The target is a thioredoxin-like fold domain-containing protein.

Target sequence: MQFVITTTFVRGYMSKKAVFYHAGCPVCVDAEKNVANALDRSRYSVEIVHLGEQKGRITEAEAAGVKSVPALVLEGQPFHINFGAGLDALK

Starting minibinder sequence: GKSMKISKKRLKKNIKIIKEKLEEEKKKGKKITKDEIEALKVLEEILKEEDEEKRTKLFRKYFGGSEKLMTALLVIAIKLKYKNDDLLEMVANN

Structure prediction before any mutation:
């Protein structure tokens, strides 16, 4: 039982979450592409979120510590690419 | 809220690790982007500033003001497979 659980656990729990938040800035397209291409897709699920189009997800970005976009949240840690307008400007 | 200052010692260590990683990828025939090269050059220029507070402000000026440079630095950190938590923390807190 332990070995089966260990194998399933490693595969299931090594799939880590990466979420790239942006607001549709044309310059942001290259940033999201480069970041997504650098992430190992066998280890990360990568989600791209347009907060201008999906305003209902602004709260989740705030809860993750996102203060401005574009930003990458990687394993729960935010990395801000640009310190432009804050998330309040998108609401 | 930013609390992390960029010490000369940490920056020098990070620059060394970045140089080694980029040279390793070059030897493997992998392409190093123009933005990755520029990000390293900007870090080396920032290292010349001896005042820690001014050095931290320079980092924010160049990387906080350029999506291309910040993206390149983040890509380098990802390529290091998070072996250098100091670089990730520097990026995350600036």

All structures and binding outcomes described here are computational predictions, not measurements.

The first design makes the substitution Ser66Arg in the starting binder, which is the initial template (the best design so far). Ser66 lies in a loop and has no stable contact with the target. Introducing Ser66Arg lowers the predicted affinity, and the template is unchanged. The variant cannot be placed reliably on the target, so contacts do not explain the loss.

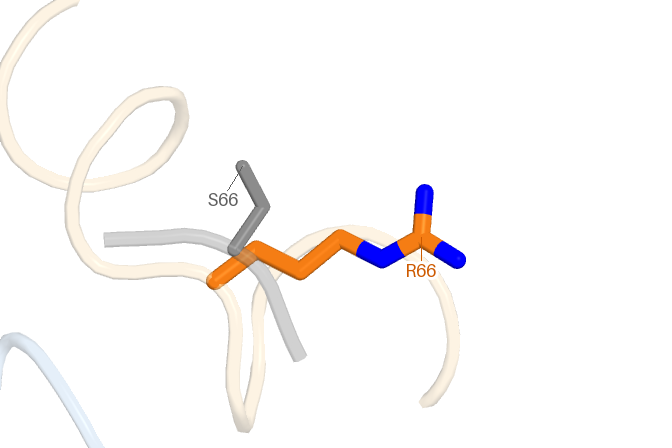
Ser66Arg overlaid on the template's pose, with the old side chain gray and the new one orange; target residues, blue in close-ups, are too distant to appear here. These views use one predicted model apiece and draw its polar contacts as dashes; the text counts only contacts that most of the models share.

Leu88Glu changes a residue in binder helix 5 that rests against target Phe79. Computationally, this design binds far less favorably than the template and is set aside. Its bound position is uncertain, but a carboxylate is probably a poor replacement for leucine against an aromatic ring, where it would shed water without gaining a charged partner.

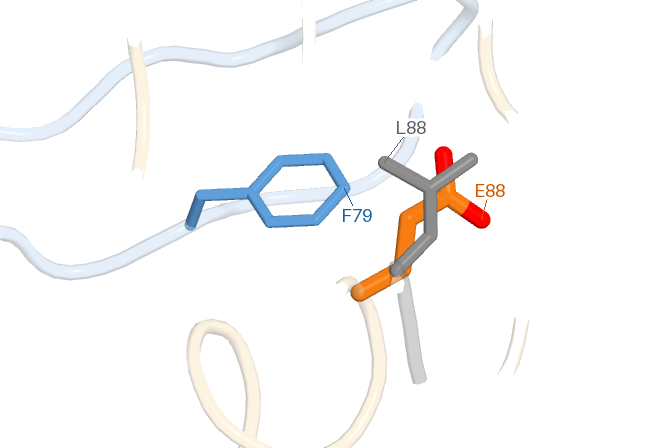
Leu88Glu with target Phe79.

Lys81Arg replaces a binder loop residue that has no persistent target contact. For this binder, the substitution is predicted to help binding greatly, and the design becomes the template. Arg81 forms a salt bridge with target Glu75, while neighboring binder Tyr82 gains a hydrogen bond to Glu75 and a contact with target Lys16. The longer reach and broad guanidinium group of arginine may hold the carboxylate more steadily and settle the loop against the target.

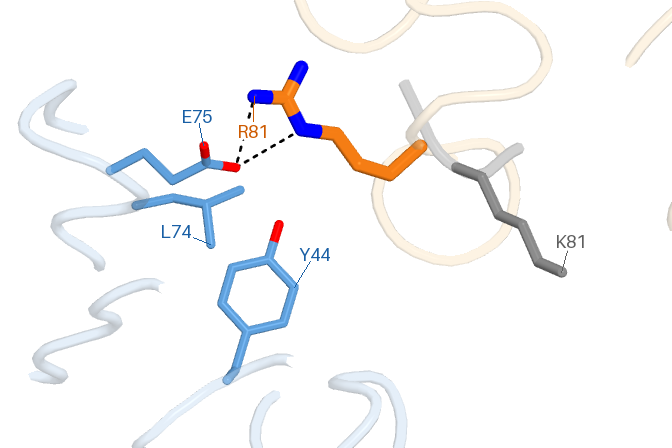
Lys81Arg with target Tyr44, Leu74 and Glu75.

The next design combines Ile78Leu and Leu88Glu. Binder Ile78, in helix 4, touches target Ala38 and Leu39, and binder Leu88 meets target Phe79. Placed in the template, the pair shifts modelled binding sharply for the worse and is not retained. No reliable complex emerges. Leu88Glu was already damaging alone and could account for the loss, leaving the effect of Ile78Leu unknown.

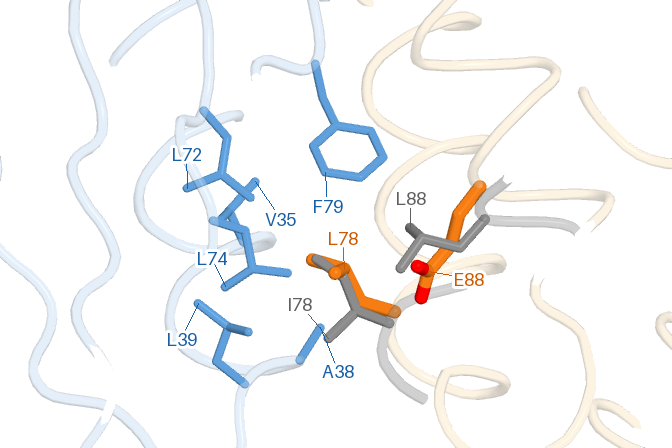
Ile78Leu and Leu88Glu with target residues including Ala38, Leu39 and Phe79.

Phe63Val and Ser66Tyr alter a helix 3 residue that grazes target Ile81 and the loop serine that lacks a steady partner. With both installed, the design is expected to be a far inferior binder, and the template stands. The model gives no dependable binding arrangement. Both designs with a bulky residue at position 66 fare poorly, which may reflect a constraint on the loop, although removing the Phe63 ring could also be responsible here.

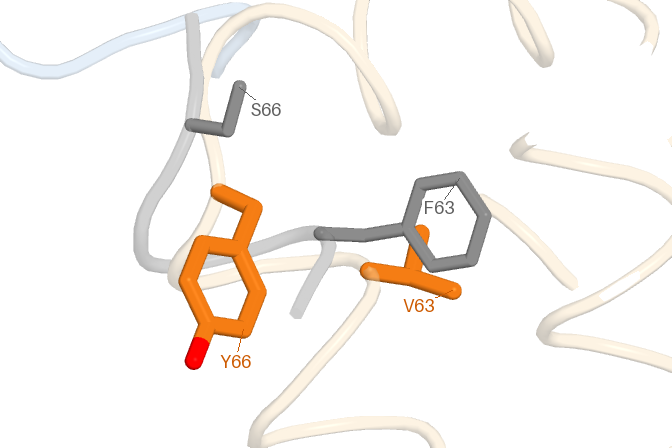
Phe63Val and Ser66Tyr, with no target residue near enough to draw.

Glu67Pro falls at the start of binder helix 4, where the glutamate contacts target Val27, Ile81 and Asn82 and forms a hydrogen bond with Asn82. Introducing it raises the predicted affinity, and this design becomes the template. Pro67 stays against Val27 and Asn82 but gives up the hydrogen bond and the Ile81 contact. Proline is well tolerated in the first turn of a helix, and it may stiffen this one while offering Val27 a nonpolar surface.

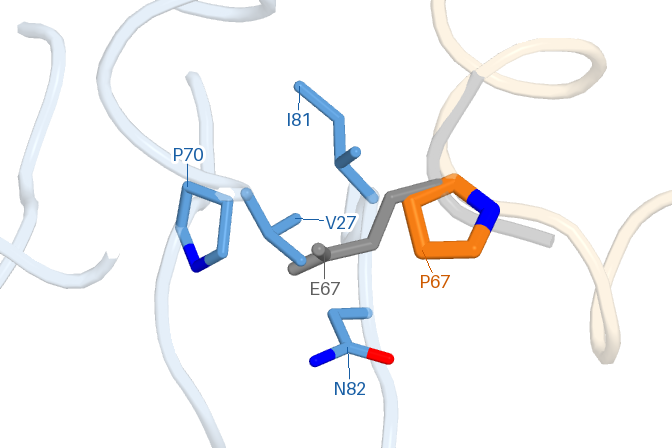
Glu67Pro with target Val27, Pro70, Ile81 and Asn82.

Ala92Leu enlarges a helix 5 side chain that sits against target Gln77 and Phe79. In the computed comparison, the design binds much less favorably than the template and is dropped. Leu92 touches target Pro78 and Phe79. Elsewhere, binder Pro67 parts from target Asn82, binder Val75 parts from target Val35, and binder Arg81 loses a hydrogen bond to target Tyr44. Such scattered losses suggest that the added bulk levers the binder out of position.

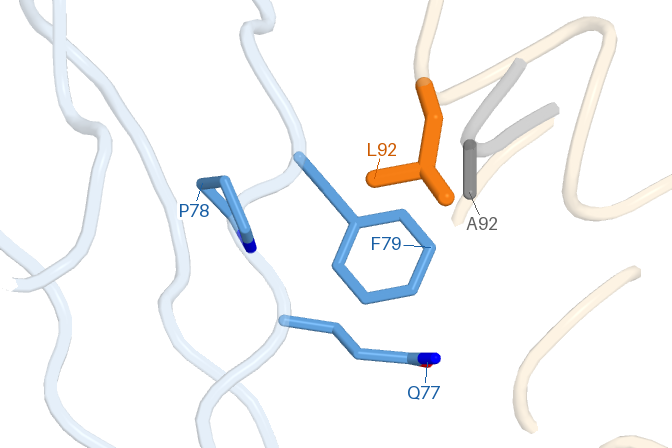
Ala92Leu with target Gln77, Pro78 and Phe79.

Pro67Val is next paired with Arg81Tyr. In the template, Pro67 contacts target Val27 and Asn82, while Arg81 makes a hydrogen bond to target Tyr44 and a salt bridge to target Glu75. The pair is predicted to hinder binding severely and is not kept. Val67 retains the proline's partners and adds target Ile81, whereas Tyr81 offers only a hydrogen bond to Glu75. Losing the charge pair is a plausible cause, but it cannot be separated from losing the proline's rigidity.

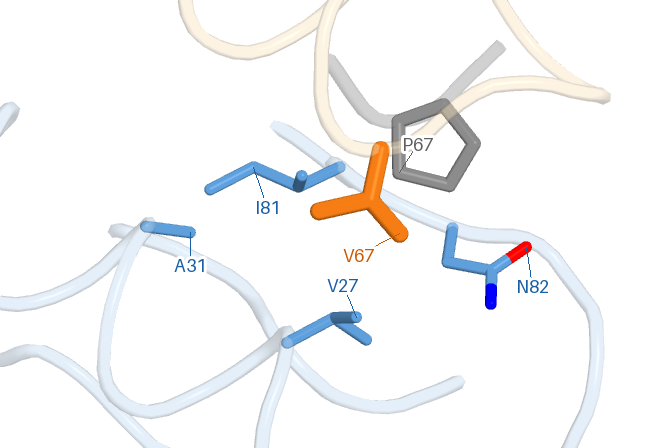
Pro67Val with target Val27, Ala31, Ile81 and Asn82.

Arg81Lys and Tyr82His change adjacent binder loop residues. Arg81 engages target Tyr44 and Glu75, and Tyr82 lies against target Arg43 while hydrogen bonding to Glu75. Together they leave predicted binding about where it was, so the template is unchanged. Lys81 keeps the salt bridge and touches target Tyr44 and Leu74, and His82 keeps the Arg43 contact without the hydrogen bond. Preserving the charge pair may be why the changes are tolerated.

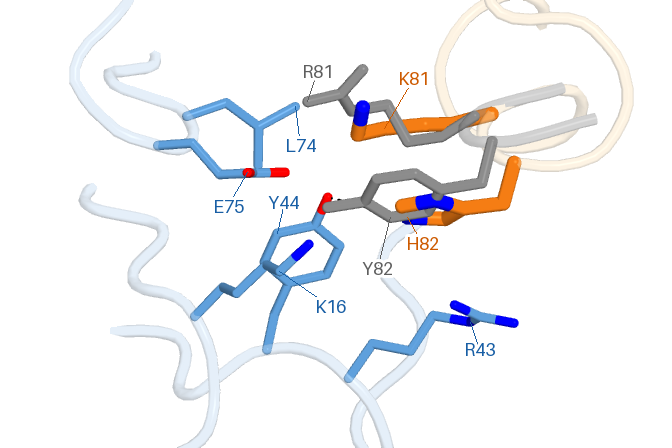
Arg81Lys and Tyr82His with target Lys16, Arg43, Tyr44, Leu74 and Glu75.

Tyr82Trp puts a larger ring in place of the tyrosine that contacts target Arg43 and Glu75. With it installed, the design is expected to be a roughly equivalent binder, and Tyr82 stays. Trp82 lies against target Lys16, Arg43 and Tyr44, and binder Leu88 gains contact with target Leu74. The broader packing may offset the missing hydrogen bond to Glu75.

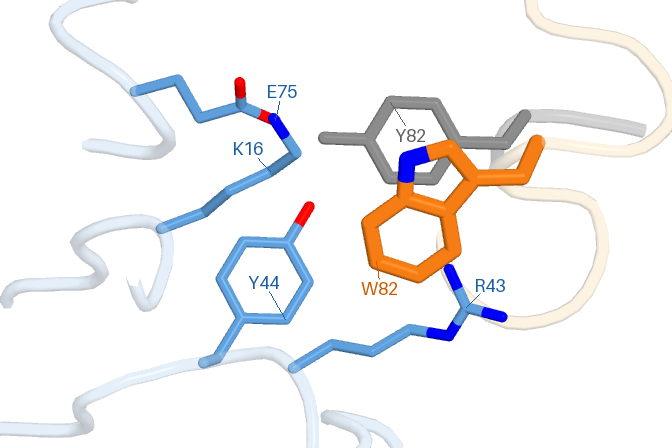
Tyr82Trp with target Lys16, Arg43, Tyr44 and Glu75.

Ile78Phe and Arg81Glu replace, respectively, the binder's partner for target Ala38 and Leu39 and its partner for target Tyr44 and Glu75. Introducing them greatly lowers the predicted affinity, and neither is carried forward. Phe78 additionally reaches target Leu72 and Leu74, and Glu81 forms its salt bridge with target Arg43 instead. Along helix 4, binder Thr71 moves from target Ala31 to Asn34, binder Leu74 loses target Leu72, and binder Val75 loses target Asn34. The large ring may displace the helix, the reversed charge may repel Glu75, or both.

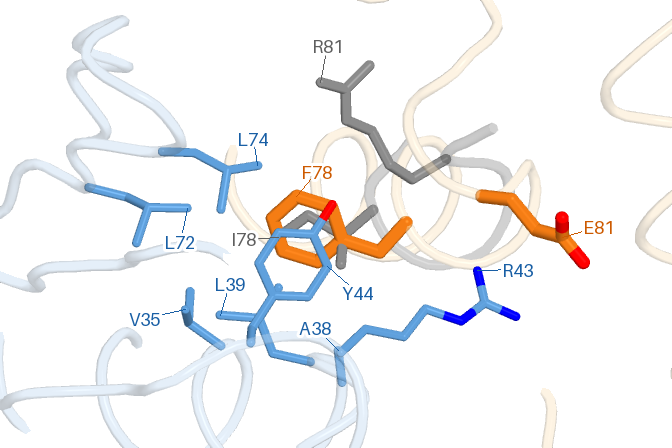
Ile78Phe and Arg81Glu with target residues including Ala38, Leu39, Arg43, Leu72 and Leu74.

Arg81Lys is then made alone, replacing the arginine that bonds to target Tyr44 and Glu75. Computationally, this design binds less favorably than the template, which keeps Arg81. Lys81 has no lasting target contact, as in the starting binder. Positive charge alone therefore seems insufficient: lysine holds Glu75 when next to His82 but not when next to Tyr82, a difference the contacts do not explain.

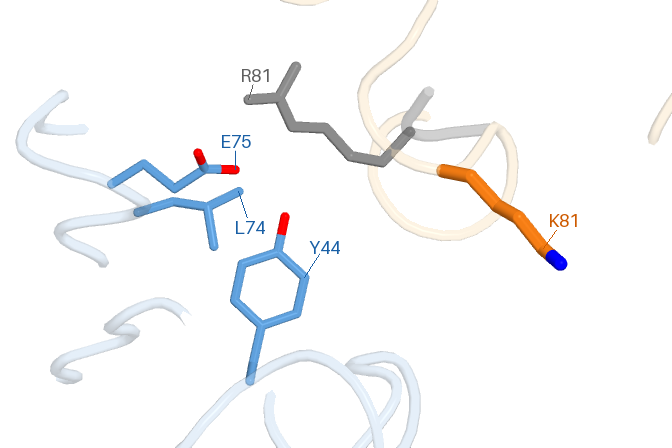
Arg81Lys with target Tyr44, Leu74 and Glu75.

Gly64Arg and Leu69Ile are introduced together. Binder Gly64, in helix 3, only brushes target Phe83, and binder Leu69, in helix 4, has no regular target contact. The pair is predicted to help binding, and both enter the template. Arg64 rests against Phe83 and Ile69 stays out of the interface, while binder Pro67 loses target Asn82 and binder Met70 loses target Ile81. Laying a long, positively charged side chain against the aromatic ring may supply the gain, although this design does not isolate either substitution.

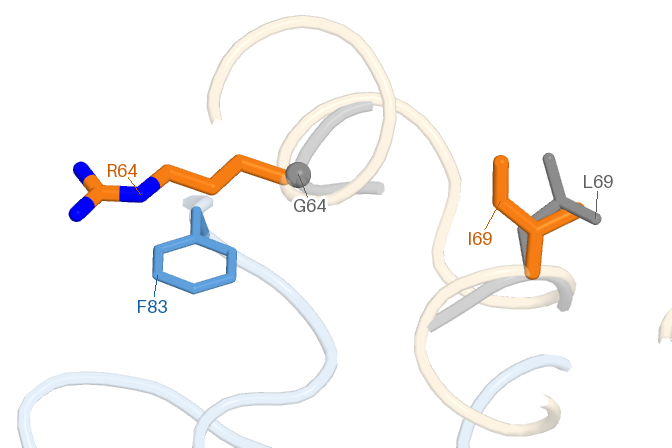
Gly64Arg and Leu69Ile with target Phe83.

Arg64Met exchanges the arginine beside target Phe83 for a flexible, uncharged side chain. Placed in the template, it shifts modelled binding unfavorably and is not adopted. Met64 still touches Phe83, but binder Met70 loses the contact it has with that ring in the template. Arginine may therefore contribute more than packing, perhaps through a cation–π interaction or by keeping Met70 in reach of the ring.

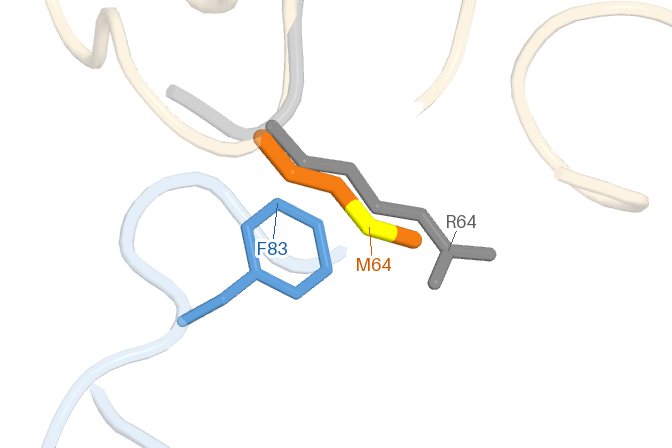
Arg64Met with target Phe83.

Leu88Val shortens the helix 5 side chain that meets target Phe79. With valine installed, the design is expected to be a much poorer binder, and Leu88 is retained. Val88 still contacts Phe79, so a lost partner does not explain the result. A shorter, β-branched residue may cover the ring less fully, and it is also less suited to a helix.

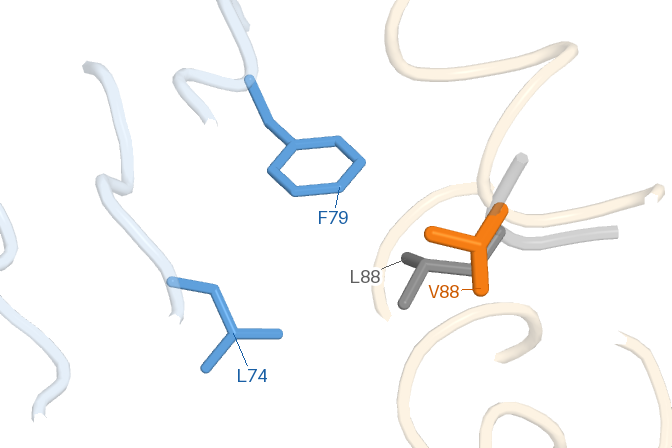
Leu88Val with target Leu74 and Phe79.

Arg64Asn places a short, neutral amide where arginine lies against target Phe83. Introducing it lowers the computed affinity, and the template is unchanged. Asn64 keeps the Phe83 contact and binder Pro67 regains target Asn82, but binder Met70 again separates from Phe83. The resemblance to Arg64Met suggests that arginine's combination of length and charge matters here.

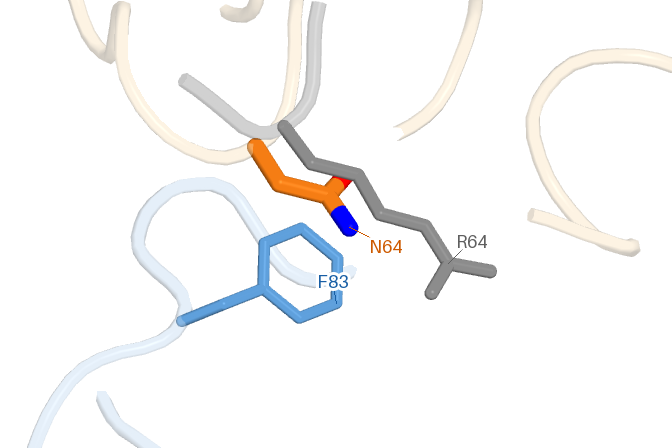
Arg64Asn with target Phe83.

Tyr82Asp and Leu88Ala replace the loop tyrosine that engages target Arg43 and Glu75 and the leucine on target Phe79. Computationally, the design compares unfavorably with the template and is set aside. Asp82 forms a salt bridge with Arg43, and Ala88 still touches Phe79. Binder Met70 and Arg81 gain contacts with target Ile81 and Leu74, respectively, and binder Glu89 hydrogen bonds to target Gln77. However, binder Lys79 loses target Ala38 and binder Val91 loses target Phe79. The new interactions may not repay thinner packing around Phe79, though either substitution could contribute.

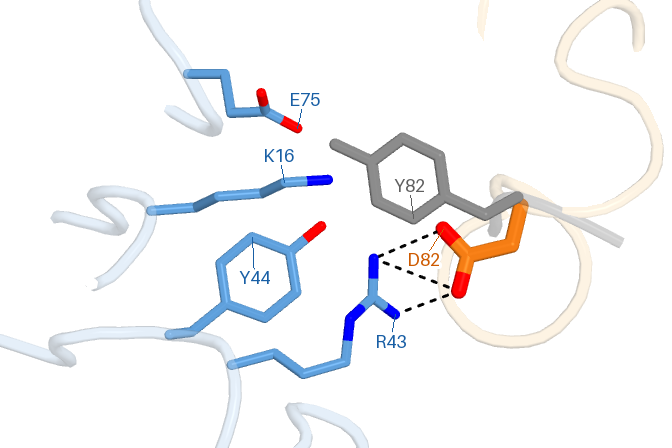
Tyr82Asp with target Lys16, Arg43, Tyr44 and Glu75.

Arg64Val and Thr71Met change the arginine on target Phe83 and a helix 4 threonine that contacts target Ala31. The pair is predicted to hinder binding and is not retained. Val64 stays on Phe83, Met71 spreads across target Asp30, Ala31, Val35 and Ile81, and binder Pro67 regains target Asn82. Binder Met70, Val75 and Ile78 lose target Phe83, Asn34 and Ala38, respectively. Removing Arg64 may explain the result, as in the other designs that replace it, and Met71 may also crowd helix 4.

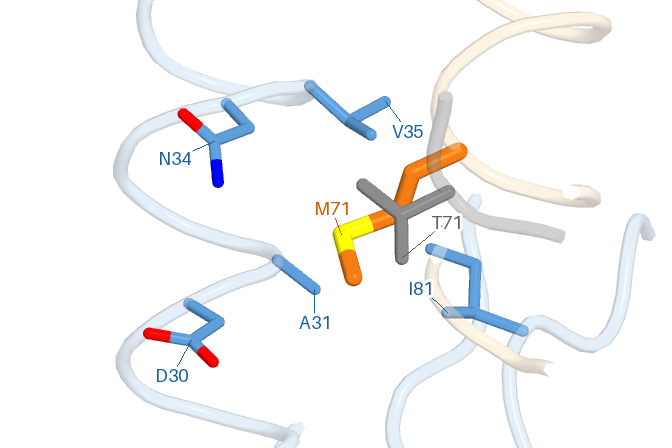
Thr71Met with target Asp30, Ala31, Asn34, Val35 and Ile81.

The best design overall carries Gly64Arg, Glu67Pro, Leu69Ile and Lys81Arg. It is predicted to bind far better than the starting binder, and its interface is modelled with confidence.

Best design sequence: GKSMKISKKRLKKNIKIIKEKLEEEKKKGKKITKDEIEALKVLEEILKEEDEEKRTKLFRKYFRGSPKIMTALLVIAIKLRYKNDDLLEMVANN

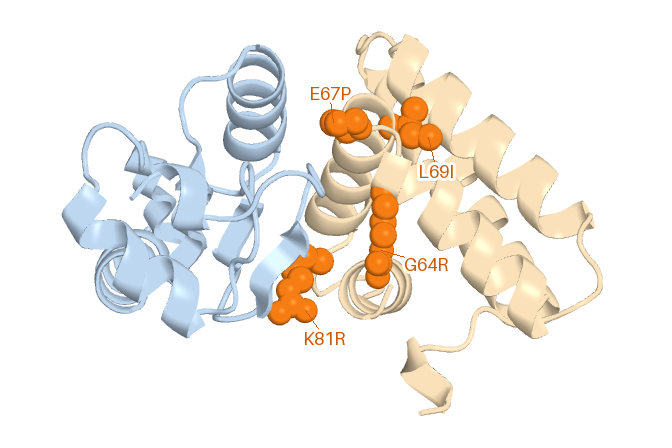
The whole complex, with the target pale blue, the binder pale orange and the side chains that differ from the start shown as orange spheres.

The predictions favor a binder that lays a largely nonpolar helix face across the target's helix and neighboring strands. On binder helix 4, Thr71 meets target Ala31, Leu74 meets target Leu72, Phe79 and Ile81, Val75 meets target Asn34, Val35 and Ala38, and Ile78 meets target Ala38 and Leu39. Binder Leu88, Val91 and Ala92 gather around target Phe79, with leucine preferred at 88 and a small side chain at 92.

Around this core, the predictions favor binder Arg81 paired with target Glu75, binder Pro67 against target Val27, and binder Arg64 alongside Met70 on target Phe83. Binder Lys68 also pairs with target Asp30, although its contribution is untested. Binder position 82, beside target Arg43, accepts tyrosine or tryptophan about equally.

The predictions disfavor glutamate or valine at binder position 88, added bulk at 92, arginine at 66, and replacement of Arg64 or loss of the salt bridge at 81. Larger residues at 71 and 78 are also suspect, though tested only alongside other substitutions. Additional contacts do not by themselves improve predicted binding, and several designs that gain them lose packing elsewhere along the interface.